User: The target is a MerR family transcriptional regulator from Actinomycetes, possibly just one domain of it.

Target sequence: MTRYVLARQAPVPLLTVAQFAAATGLNPHEVTRLVALGLLDAVAGSAGPVLPATQRARAARITRLRAGLGLNYTALGVVLDLLERIEQLQAALRAERSDRNGQWR

Starting minibinder: MSKKEQKKGLKKFIIWLAKIYDEIQEEIIEVERRIKESSSSSSSEEVKKDRKLLKAALRTNKKIAKLIIILIKNN

Predicted starting complex, target first:
């Protein structure tokens, strides 16, 4: 009786540097530089680095922050780390508020 | 994007950061109040969870304040 088992993980598409650049509007040199600086995450592939397709949202954020704010790469790294920490904290605070509301009738 | 538009975007970003700082500060005040009102018999998993949240919120607001200062001074 059981039950269906929810798929808990699906393969994330991996893109070559060229495919990632085309998908994000960056040129391949920009993608390679962002990986080297640690601003995008890549894994080793058989023919060079590949990037999870989920990194496209991060690339779009990088592009918007650079164009909109004029940040150098050092400041951009600080901003990206901080935005992630804010999102994680806000999620944790929402989860705690939801748990407490579930305790009160 | 022109430098003038980038300065406007930076100002809006700093204002947004300050808003987030204030929102997190309100959560810090509430979490601190909950911890203070807990008795020693309530030093349970709920208090431990609240101390963890407080630590994360204080650290995050410290980083927000430092970034705001950097953005204002190094315009």

Advisor: All structures and effects on binding here are a model's predictions, presumably reasonable guesses rather than measurements.

User: The first trial makes the substitutions Gly9→Val and Ile20→Tyr in the binder's first helix. Gly9 grazes target Gly68 and Leu69, and Ile20 rests on target Ile86. How is predicted binding affected?

Advisor: Very negatively. The variant has no reliable bound pose, so the starting design remains the parent sequence. Either larger side chain might crowd the interface, but their effects can't be separated.

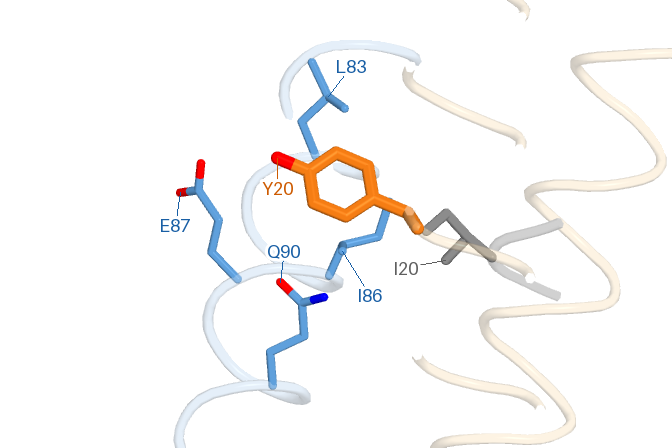
Ile20→Tyr near target Leu83, Ile86, Glu87 and Gln90, with the old side chain gray, the new one orange and target residues blue. The close-ups each come from a single predicted structure, whose polar contacts are dashed; the text counts only contacts that most of the models share.

User: Next come Gly9→Asn, Val31→Leu and Glu46→Ala. Val31, in the first helix, has no lasting target contact, while Glu46, in the second, hydrogen-bonds to target Gln103. Is binding expected to be enhanced?

Advisor: Yes, enhanced in the prediction, and all three enter the parent sequence. Asn9 hydrogen-bonds to the backbone of target Gly68, Leu31 brushes target Leu93, and Ala46 gives up the bond to Gln103. An amide suits exposed backbone, so Asn9 is a plausible contributor, though it isn't tested alone.

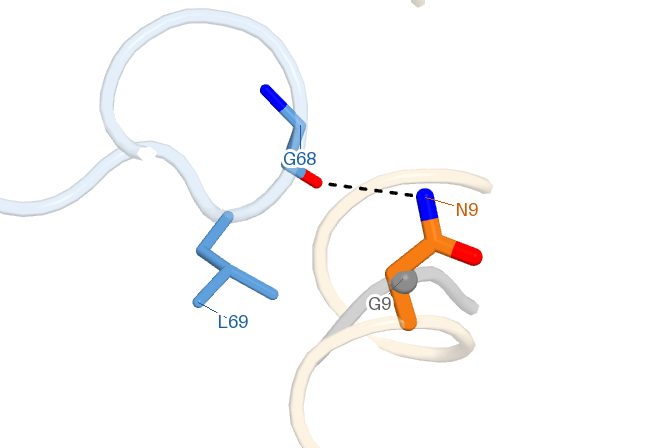
Gly9→Asn beside target Gly68 and Leu69.

User: Sort Arg34→Leu, Ala57→Pro and Leu67→Glu into one of three bins: stronger binder, weaker binder or no change. Arg34 forms a salt bridge with target Glu96 and lies against target Arg100. In the second helix, Ala57 touches target Leu89, and Leu67 meets target Val78, Val79 and Leu82.

Advisor: A much weaker binder, by prediction, with no dependable pose. Each substitution is suspect: leucine cannot form the salt bridge, proline disrupts helices, and glutamate brings charge to a hydrophobic patch.

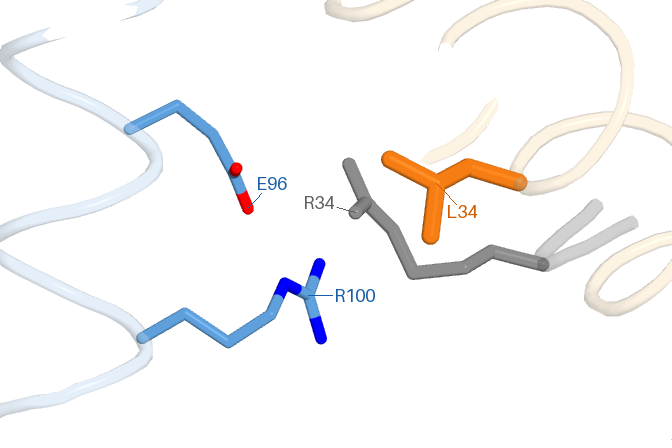
Arg34→Leu near target Glu96 and Arg100, with the variant laid onto the parent sequence's pose.

User: What do Asn9→Lys, Glu27→Lys and Ala46→Glu do to predicted binding? Asn9 has its backbone hydrogen bond, and Ala46 has no steady partner. Glu27, in the first helix, lies on target Leu93 and pairs with target Arg97.

Advisor: They weaken it greatly. Lys9 touches target Gly68 without the hydrogen bond, and Lys27 keeps the Leu93 contact but puts a positive charge beside Arg97. Those changes probably outweigh the salt bridge that Glu46 makes with target Arg100.

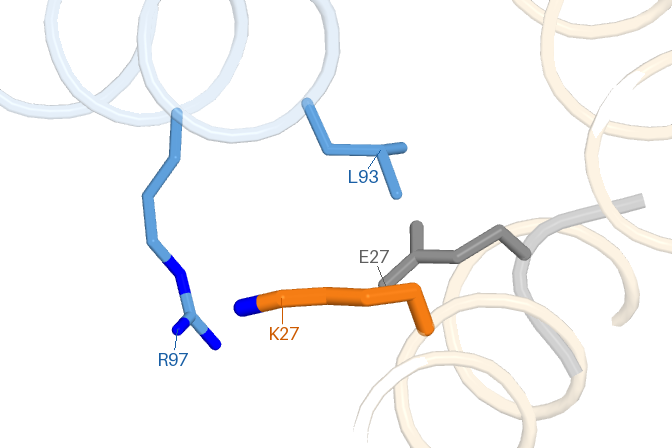
Glu27→Lys beside target Leu93 and Arg97.

User: Do Leu67→Val and Ile70→Met enhance computed binding? Both are in the second helix, where Leu67 covers target Val78, Val79 and Leu82, and Ile70 makes no consistent contact.

Advisor: Yes, they do, and both join the parent sequence. Val67 keeps only Leu82, while Met70 reaches target Ala75 and Val78. Binder Lys63 also shifts its packing from target Arg85 to Leu82. The smaller valine and longer methionine may share this hydrophobic surface more comfortably.

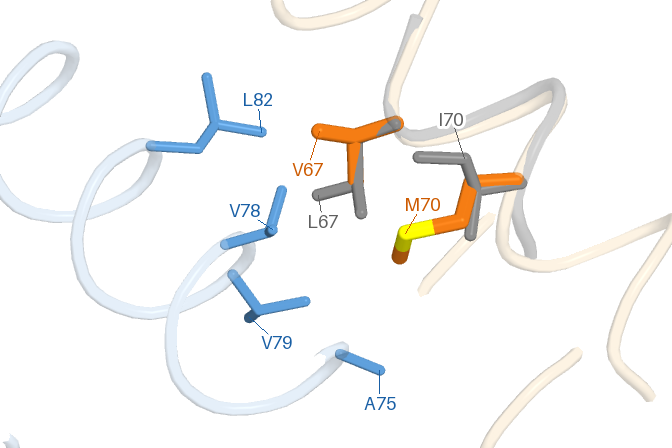
Leu67→Val and Ile70→Met with target Ala75, Val78, Val79 and Leu82.

User: Which bin fits Ile20→Gln, Ile24→Phe and Thr60→Ile? Ile20 contacts target Ile86, Ile24 contacts target Leu89, and Thr60 contacts both from the second helix.

Advisor: No change is predicted, so the parent sequence stays. Gln20 hydrogen-bonds to target Gln90, Phe24 spreads over target Ile86, Leu89, Gln90 and Leu93, and Ile60 adds target Arg85. Binder Ala57 loses Leu89, however, so the gains may be offset by lost packing.

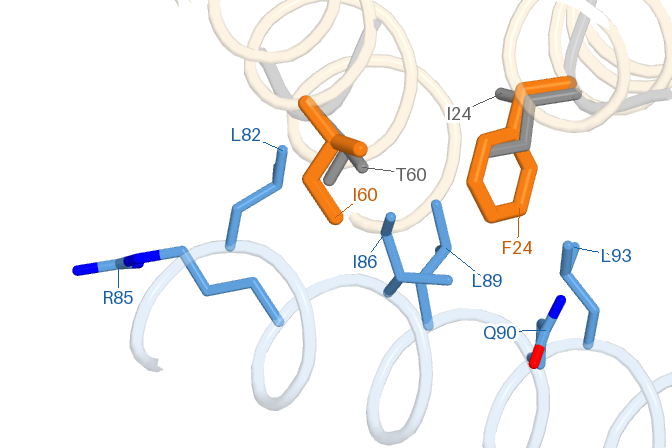
Thr60→Ile and Ile24→Phe among target Arg85, Ile86, Leu89, Gln90 and Leu93.

User: How is binding affected by Met1→Leu, Leu10→Phe and Met70→Phe? Met1, at the binder's tip, touches target Gly68. Leu10, in the first helix, skims target Leu69, and Met70 lies on target Ala75 and Val78.

Advisor: It isn't, really, in the prediction. Leu1 adds target Ala67, Phe10 reaches target Leu71, and Phe70 keeps methionine's partners. These sites seem to accept other hydrophobic side chains without rewarding them.

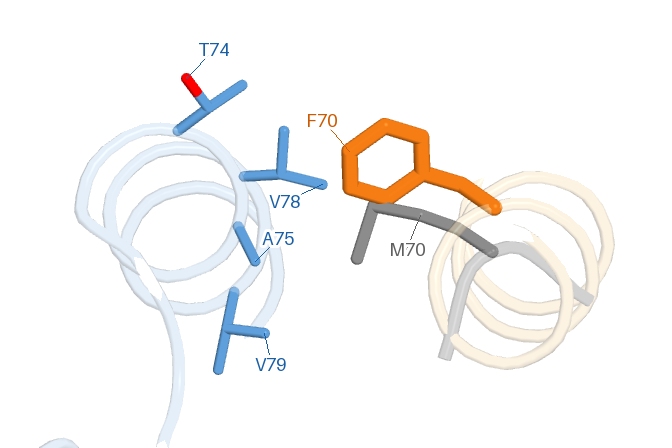
Met70→Phe beside target Thr74, Ala75, Val78 and Val79.

User: Phe13, in the first helix, nestles against target Leu69, Val79 and Leu83, and Thr60 against target Ile86 and Leu89. Is binding enhanced by Phe13→Tyr with Thr60→Lys?

Advisor: No, it is predicted to be sharply diminished, and no credible pose emerges. A hydroxyl at position 13 and a charge at position 60 would both face hydrophobic surroundings, so either could be responsible.

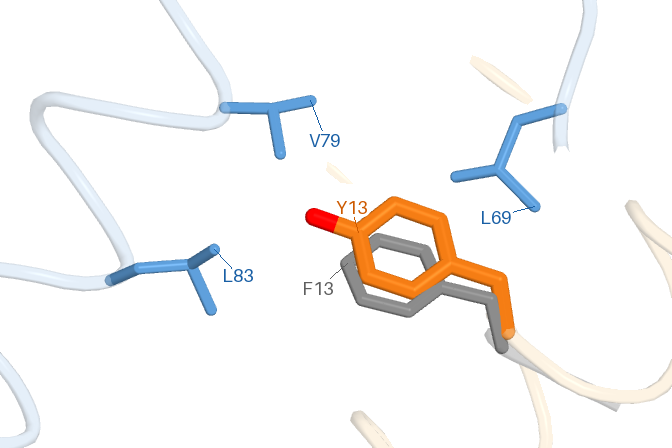
Phe13→Tyr near target Leu69, Val79 and Leu83, with the variant superimposed on the parent sequence's pose.

User: Where would you sort Gln6→Tyr, Lys63→Val and Leu71→Phe? Gln6 hydrogen-bonds to the backbone of target Ala67 and touches target Leu69 and Gly70. Lys63 pairs with target Asp81 and rests on Leu82, near Arg85. Binder Leu71 grazes target Leu71 and Val79.

Advisor: Under no predicted change. Tyr6 lies along target Gly68, Leu69 and Gly70 without the hydrogen bond. Val63 keeps Leu82, shedding both the salt bridge and the like-charge neighbor, and Phe71 presses closer on its partners. Added packing may balance the lost polar contacts.

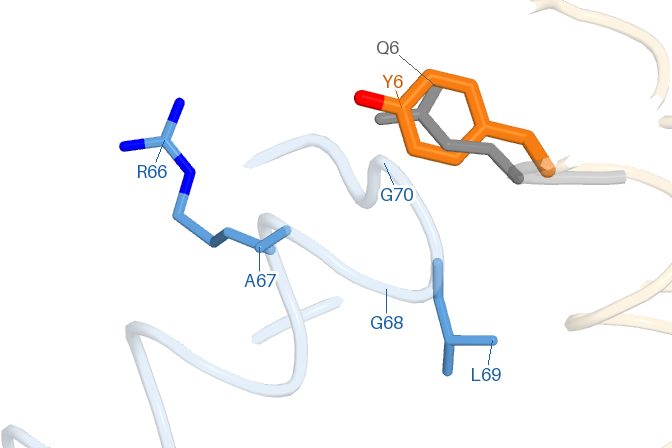
Gln6→Tyr along target Arg66, Ala67, Gly68, Leu69 and Gly70.

User: How does computed binding respond to Leu17→Phe, Ile64→Val and Leu71→Val? Leu17, in the first helix, touches target Leu82, and Ile64, in the second, touches target Leu82 and Ile86. Binder Leu71 has only its light contacts.

Advisor: Very negatively. Phe17 moves to target Leu83, Val64 keeps its partners, and Val71 meets target Leu69. Binder Gln6 loses its hydrogen bond and Phe13 loses target Val79, suggesting that resizing these side chains unsettles the wider fit.

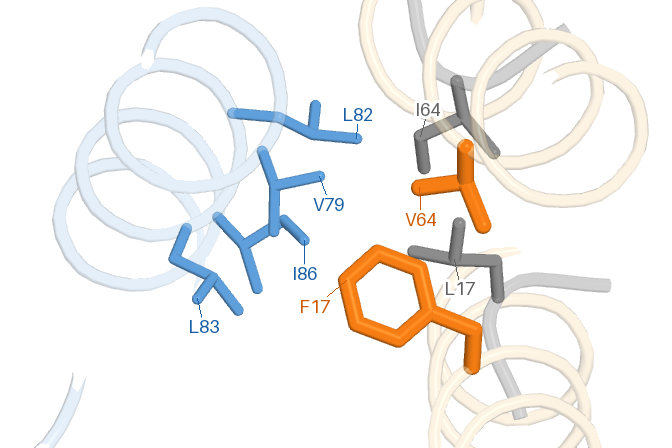
Ile64→Val and Leu17→Phe with target Val79, Leu82, Leu83 and Ile86.

User: Do Met1→Tyr, Ala56→Asp and Ala57→Ser enhance binding? Met1 touches target Gly68, while Ala56 skims target Leu89 and Ala57 sits against it.

Advisor: No, predicted binding is essentially unaltered. Tyr1 adds target Ala67, Asp56 still skims Leu89, and Ser57 only brushes target Leu89 and Leu93. Positions 56 and 57 may be peripheral enough to tolerate small polar groups.

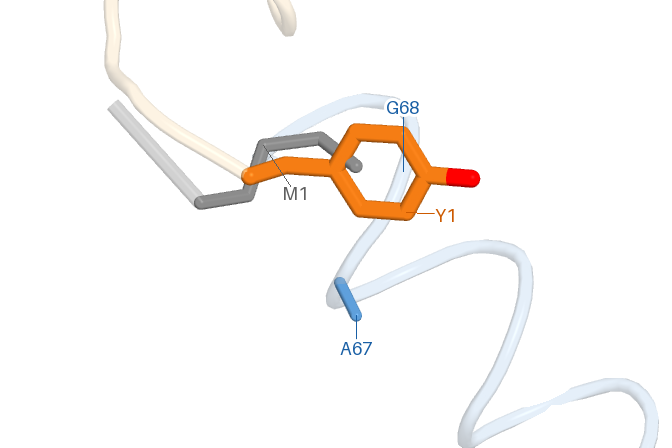
Met1→Tyr beside target Ala67 and Gly68.

User: Stronger, weaker or no change for Lys4→Ala and Asn74→Gln? These sit near opposite ends of the binder chain, and neither old residue holds a target contact.

Advisor: No change, as modelled. Ala4 stays clear of the target, and Gln74 just reaches target Gly70, Leu71, Asn72 and Ala75, probably too lightly to matter.

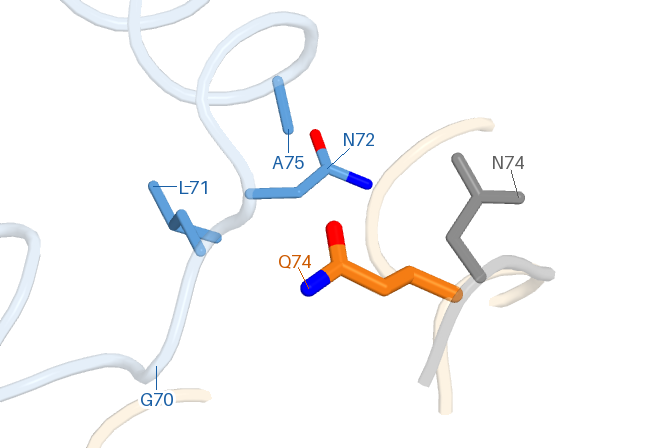
Asn74→Gln near target Gly70, Leu71, Asn72 and Ala75.

User: How is binding affected when Asn74→Gln accompanies Met1→Phe, replacing the methionine on target Gly68?

Advisor: Hardly at all, by prediction. Phe1 covers target Ala67 and Gly68, and Gln74 grazes target Asn72 and Ala75. A chain end is often mobile, which may limit the value of packing there.

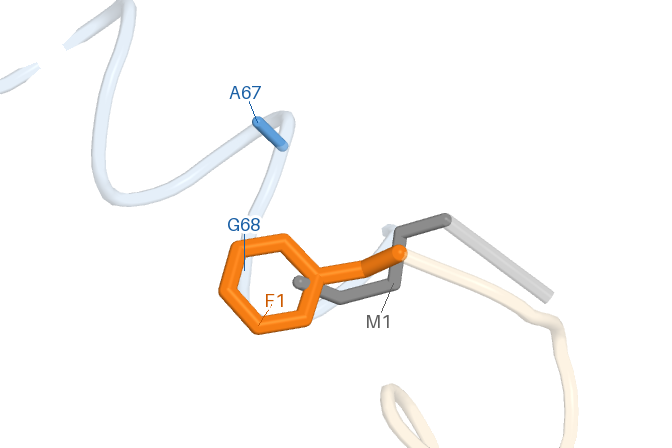
Met1→Phe beside target Ala67 and Gly68.

User: Is binding enhanced by Tyr21→Phe with Thr60→Ile? Tyr21, in the first helix, has no regular target partner, and Thr60 meets target Ile86 and Leu89.

Advisor: No, it is computed to be about the same. Phe21 remains out of contact, while Ile60 keeps Leu89 and trades Ile86 for target Arg85. Isoleucine is branched like threonine and seems an even exchange.

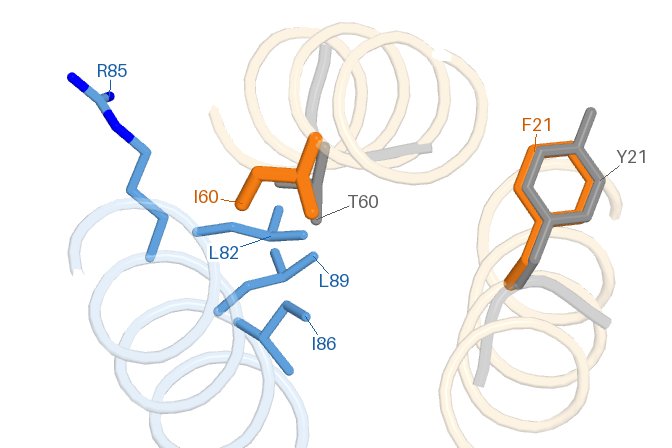
Thr60→Ile and Tyr21→Phe with target Leu82, Arg85, Ile86 and Leu89.

User: Which bin takes Ser42→Asp with Asn74→Gln? Ser42 is in the loop between the binder's helices and, like Asn74, has no lasting target contact.

Advisor: No predicted change. Asp42 finds no partner, and Gln74 again brushes target Asn72 and Ala75. Both appear to lie outside the surface that matters.

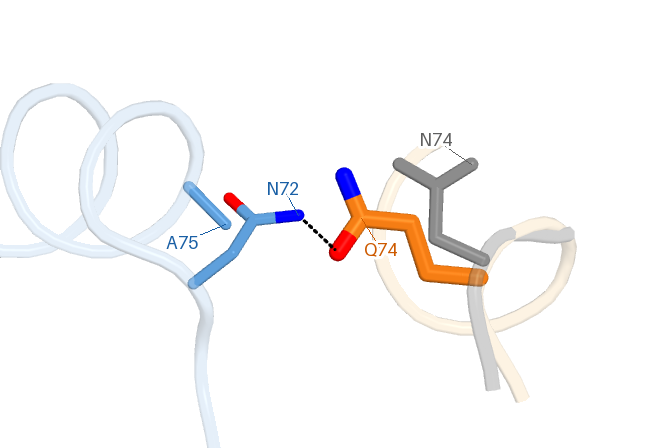
Asn74→Gln near target Asn72 and Ala75.

User: What is the predicted effect of Gln6→Met, Leu17→Val and Ile64→Leu? Gln6 bonds to the backbone of target Ala67, Leu17 contacts target Leu82, and Ile64 contacts target Leu82 and Ile86.

Advisor: Negative. Met6 only grazes target Ala67 through Gly70, Val17 nearly loses Leu82, and Leu64 keeps its partners. Binder Phe13 also lets go of target Leu83. Looser packing is a likely cause, since the variant with Tyr6 loses the same hydrogen bond without a net penalty.

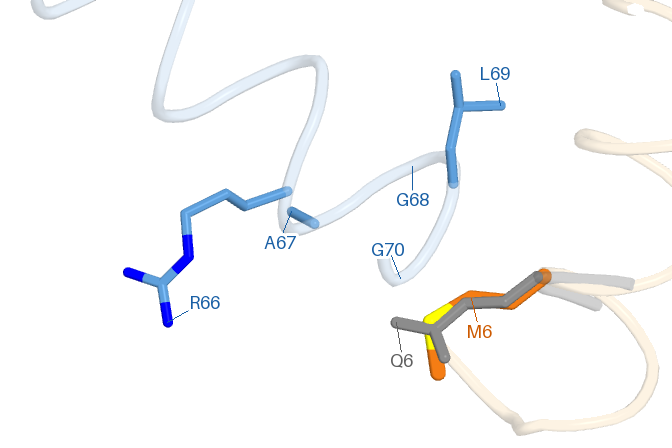
Gln6→Met along target Arg66, Ala67, Gly68, Leu69 and Gly70.

User: Do Met1→Phe and Ile20→Lys enhance binding? The old residues touch target Gly68 and Ile86, respectively.

Advisor: No, the prediction is essentially unaltered. Phe1 again adds target Ala67, and Lys20 lies against target Gln90 instead of Ile86. Like glutamine earlier, lysine may be flexible enough to turn toward this polar edge.

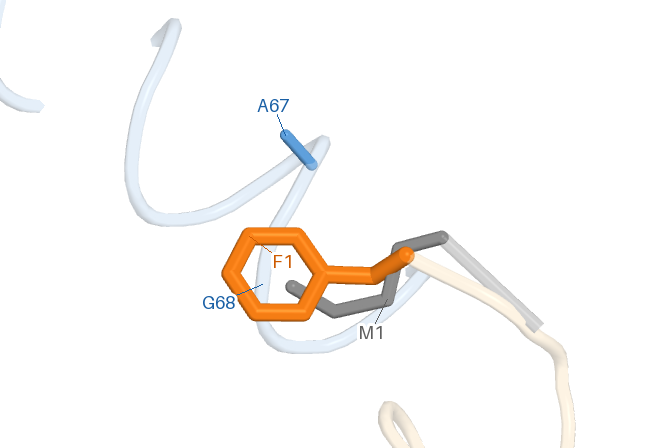
Met1→Phe next to target Ala67 and Gly68.

User: Sort Leu10→Asn, Glu23→Lys and Glu27→Met, all in the first helix. Leu10 skims target Leu69, Glu23 skims target Gln90, and Glu27 lies on target Leu93 while pairing with Arg97.

Advisor: A far weaker binder is predicted. Asn10 still skims Leu69, Lys23 loses contact, and Met27 keeps Leu93 without the salt bridge. Both variants that replace Glu27 fare badly, which suggests its charge matters, although neither changes it alone.

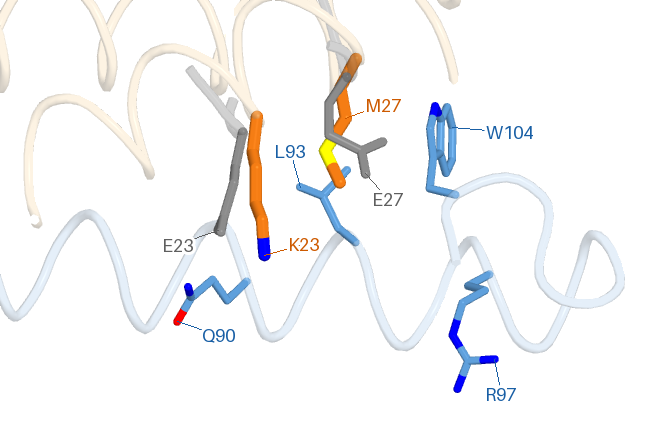
Glu27→Met and Glu23→Lys with target Gln90, Leu93, Arg97 and Trp104.

User: How is binding affected by Leu10→Phe, Glu23→Arg and Thr60→Tyr? Leu10 and Glu23 lightly touch target Leu69 and Gln90, respectively, and Thr60 rests on target Ile86 and Leu89.

Advisor: Very negatively, according to the prediction. Phe10 grazes target Leu69 and Leu71, Arg23 has no steady partner, and Tyr60 trades Ile86 for target Arg85. Phe10 is tolerated in an earlier trial, so suspicion falls on tyrosine's bulk or the charge reversal at position 23. The contacts alone don't explain the drop, since Ile60 makes the same trade harmlessly.

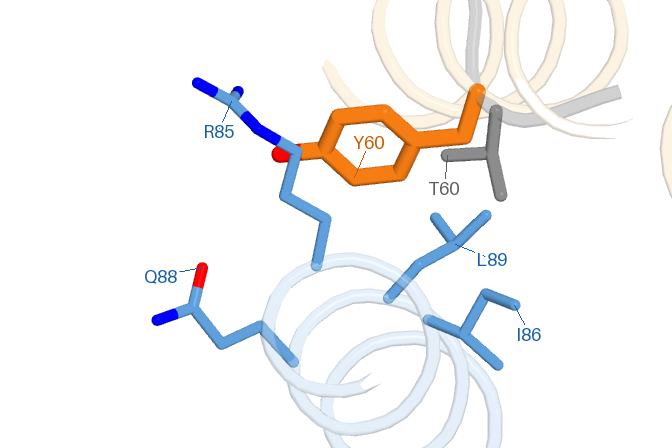
Thr60→Tyr among target Arg85, Ile86, Gln88 and Leu89.

User: Which design is best overall?

Advisor: The parent sequence from the fifth trial, carrying Gly9→Asn, Val31→Leu, Glu46→Ala, Leu67→Val and Ile70→Met. It is predicted to bind better than the starting design, with a confidently modelled interface.

Final sequence: MSKKEQKKNLKKFIIWLAKIYDEIQEEIIELERRIKESSSSSSSEAVKKDRKLLKAALRTNKKIAKVIIMLIKNN

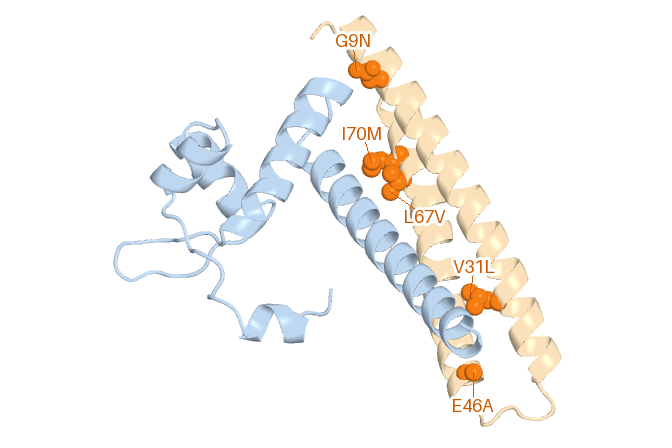
The final complex, with the target pale blue, the binder pale orange and side chains that differ from the start as orange spheres.

User: What does this target want from a binder?

Advisor: The predictions favor two helices covering the target's hydrophobic stripe from Leu69 through Val79, Leu82, Leu83, Ile86 and Leu89 to Leu93. Binder Phe13, Trp16, Leu17, Ile24, Leu53 and Ile64 supply much of that cover, though Trp16 and Leu53 are never varied. Val67 with Met70 extends it to target Ala75 and Val78, and position 60 suits a compact, branched threonine or isoleucine.

At the ends, the predictions favor Asn9 bonding to the backbone of target Gly68, and acidic Glu27 facing target Arg97. Gln6 and Arg34 add polar links to target Ala67 and Glu96. Position 20 accepts flexible polar residues, while extra contacts from positions 1 and 74 bring no expected gain.

The variants predicted to be weaker suggest avoiding polar groups at 13 and 67, lysine or tyrosine at 60, proline within a helix, reshaping of Leu17 and Ile64, and loss of the acids at 23 and 27. Each warning remains an inference, because those substitutions all come with others.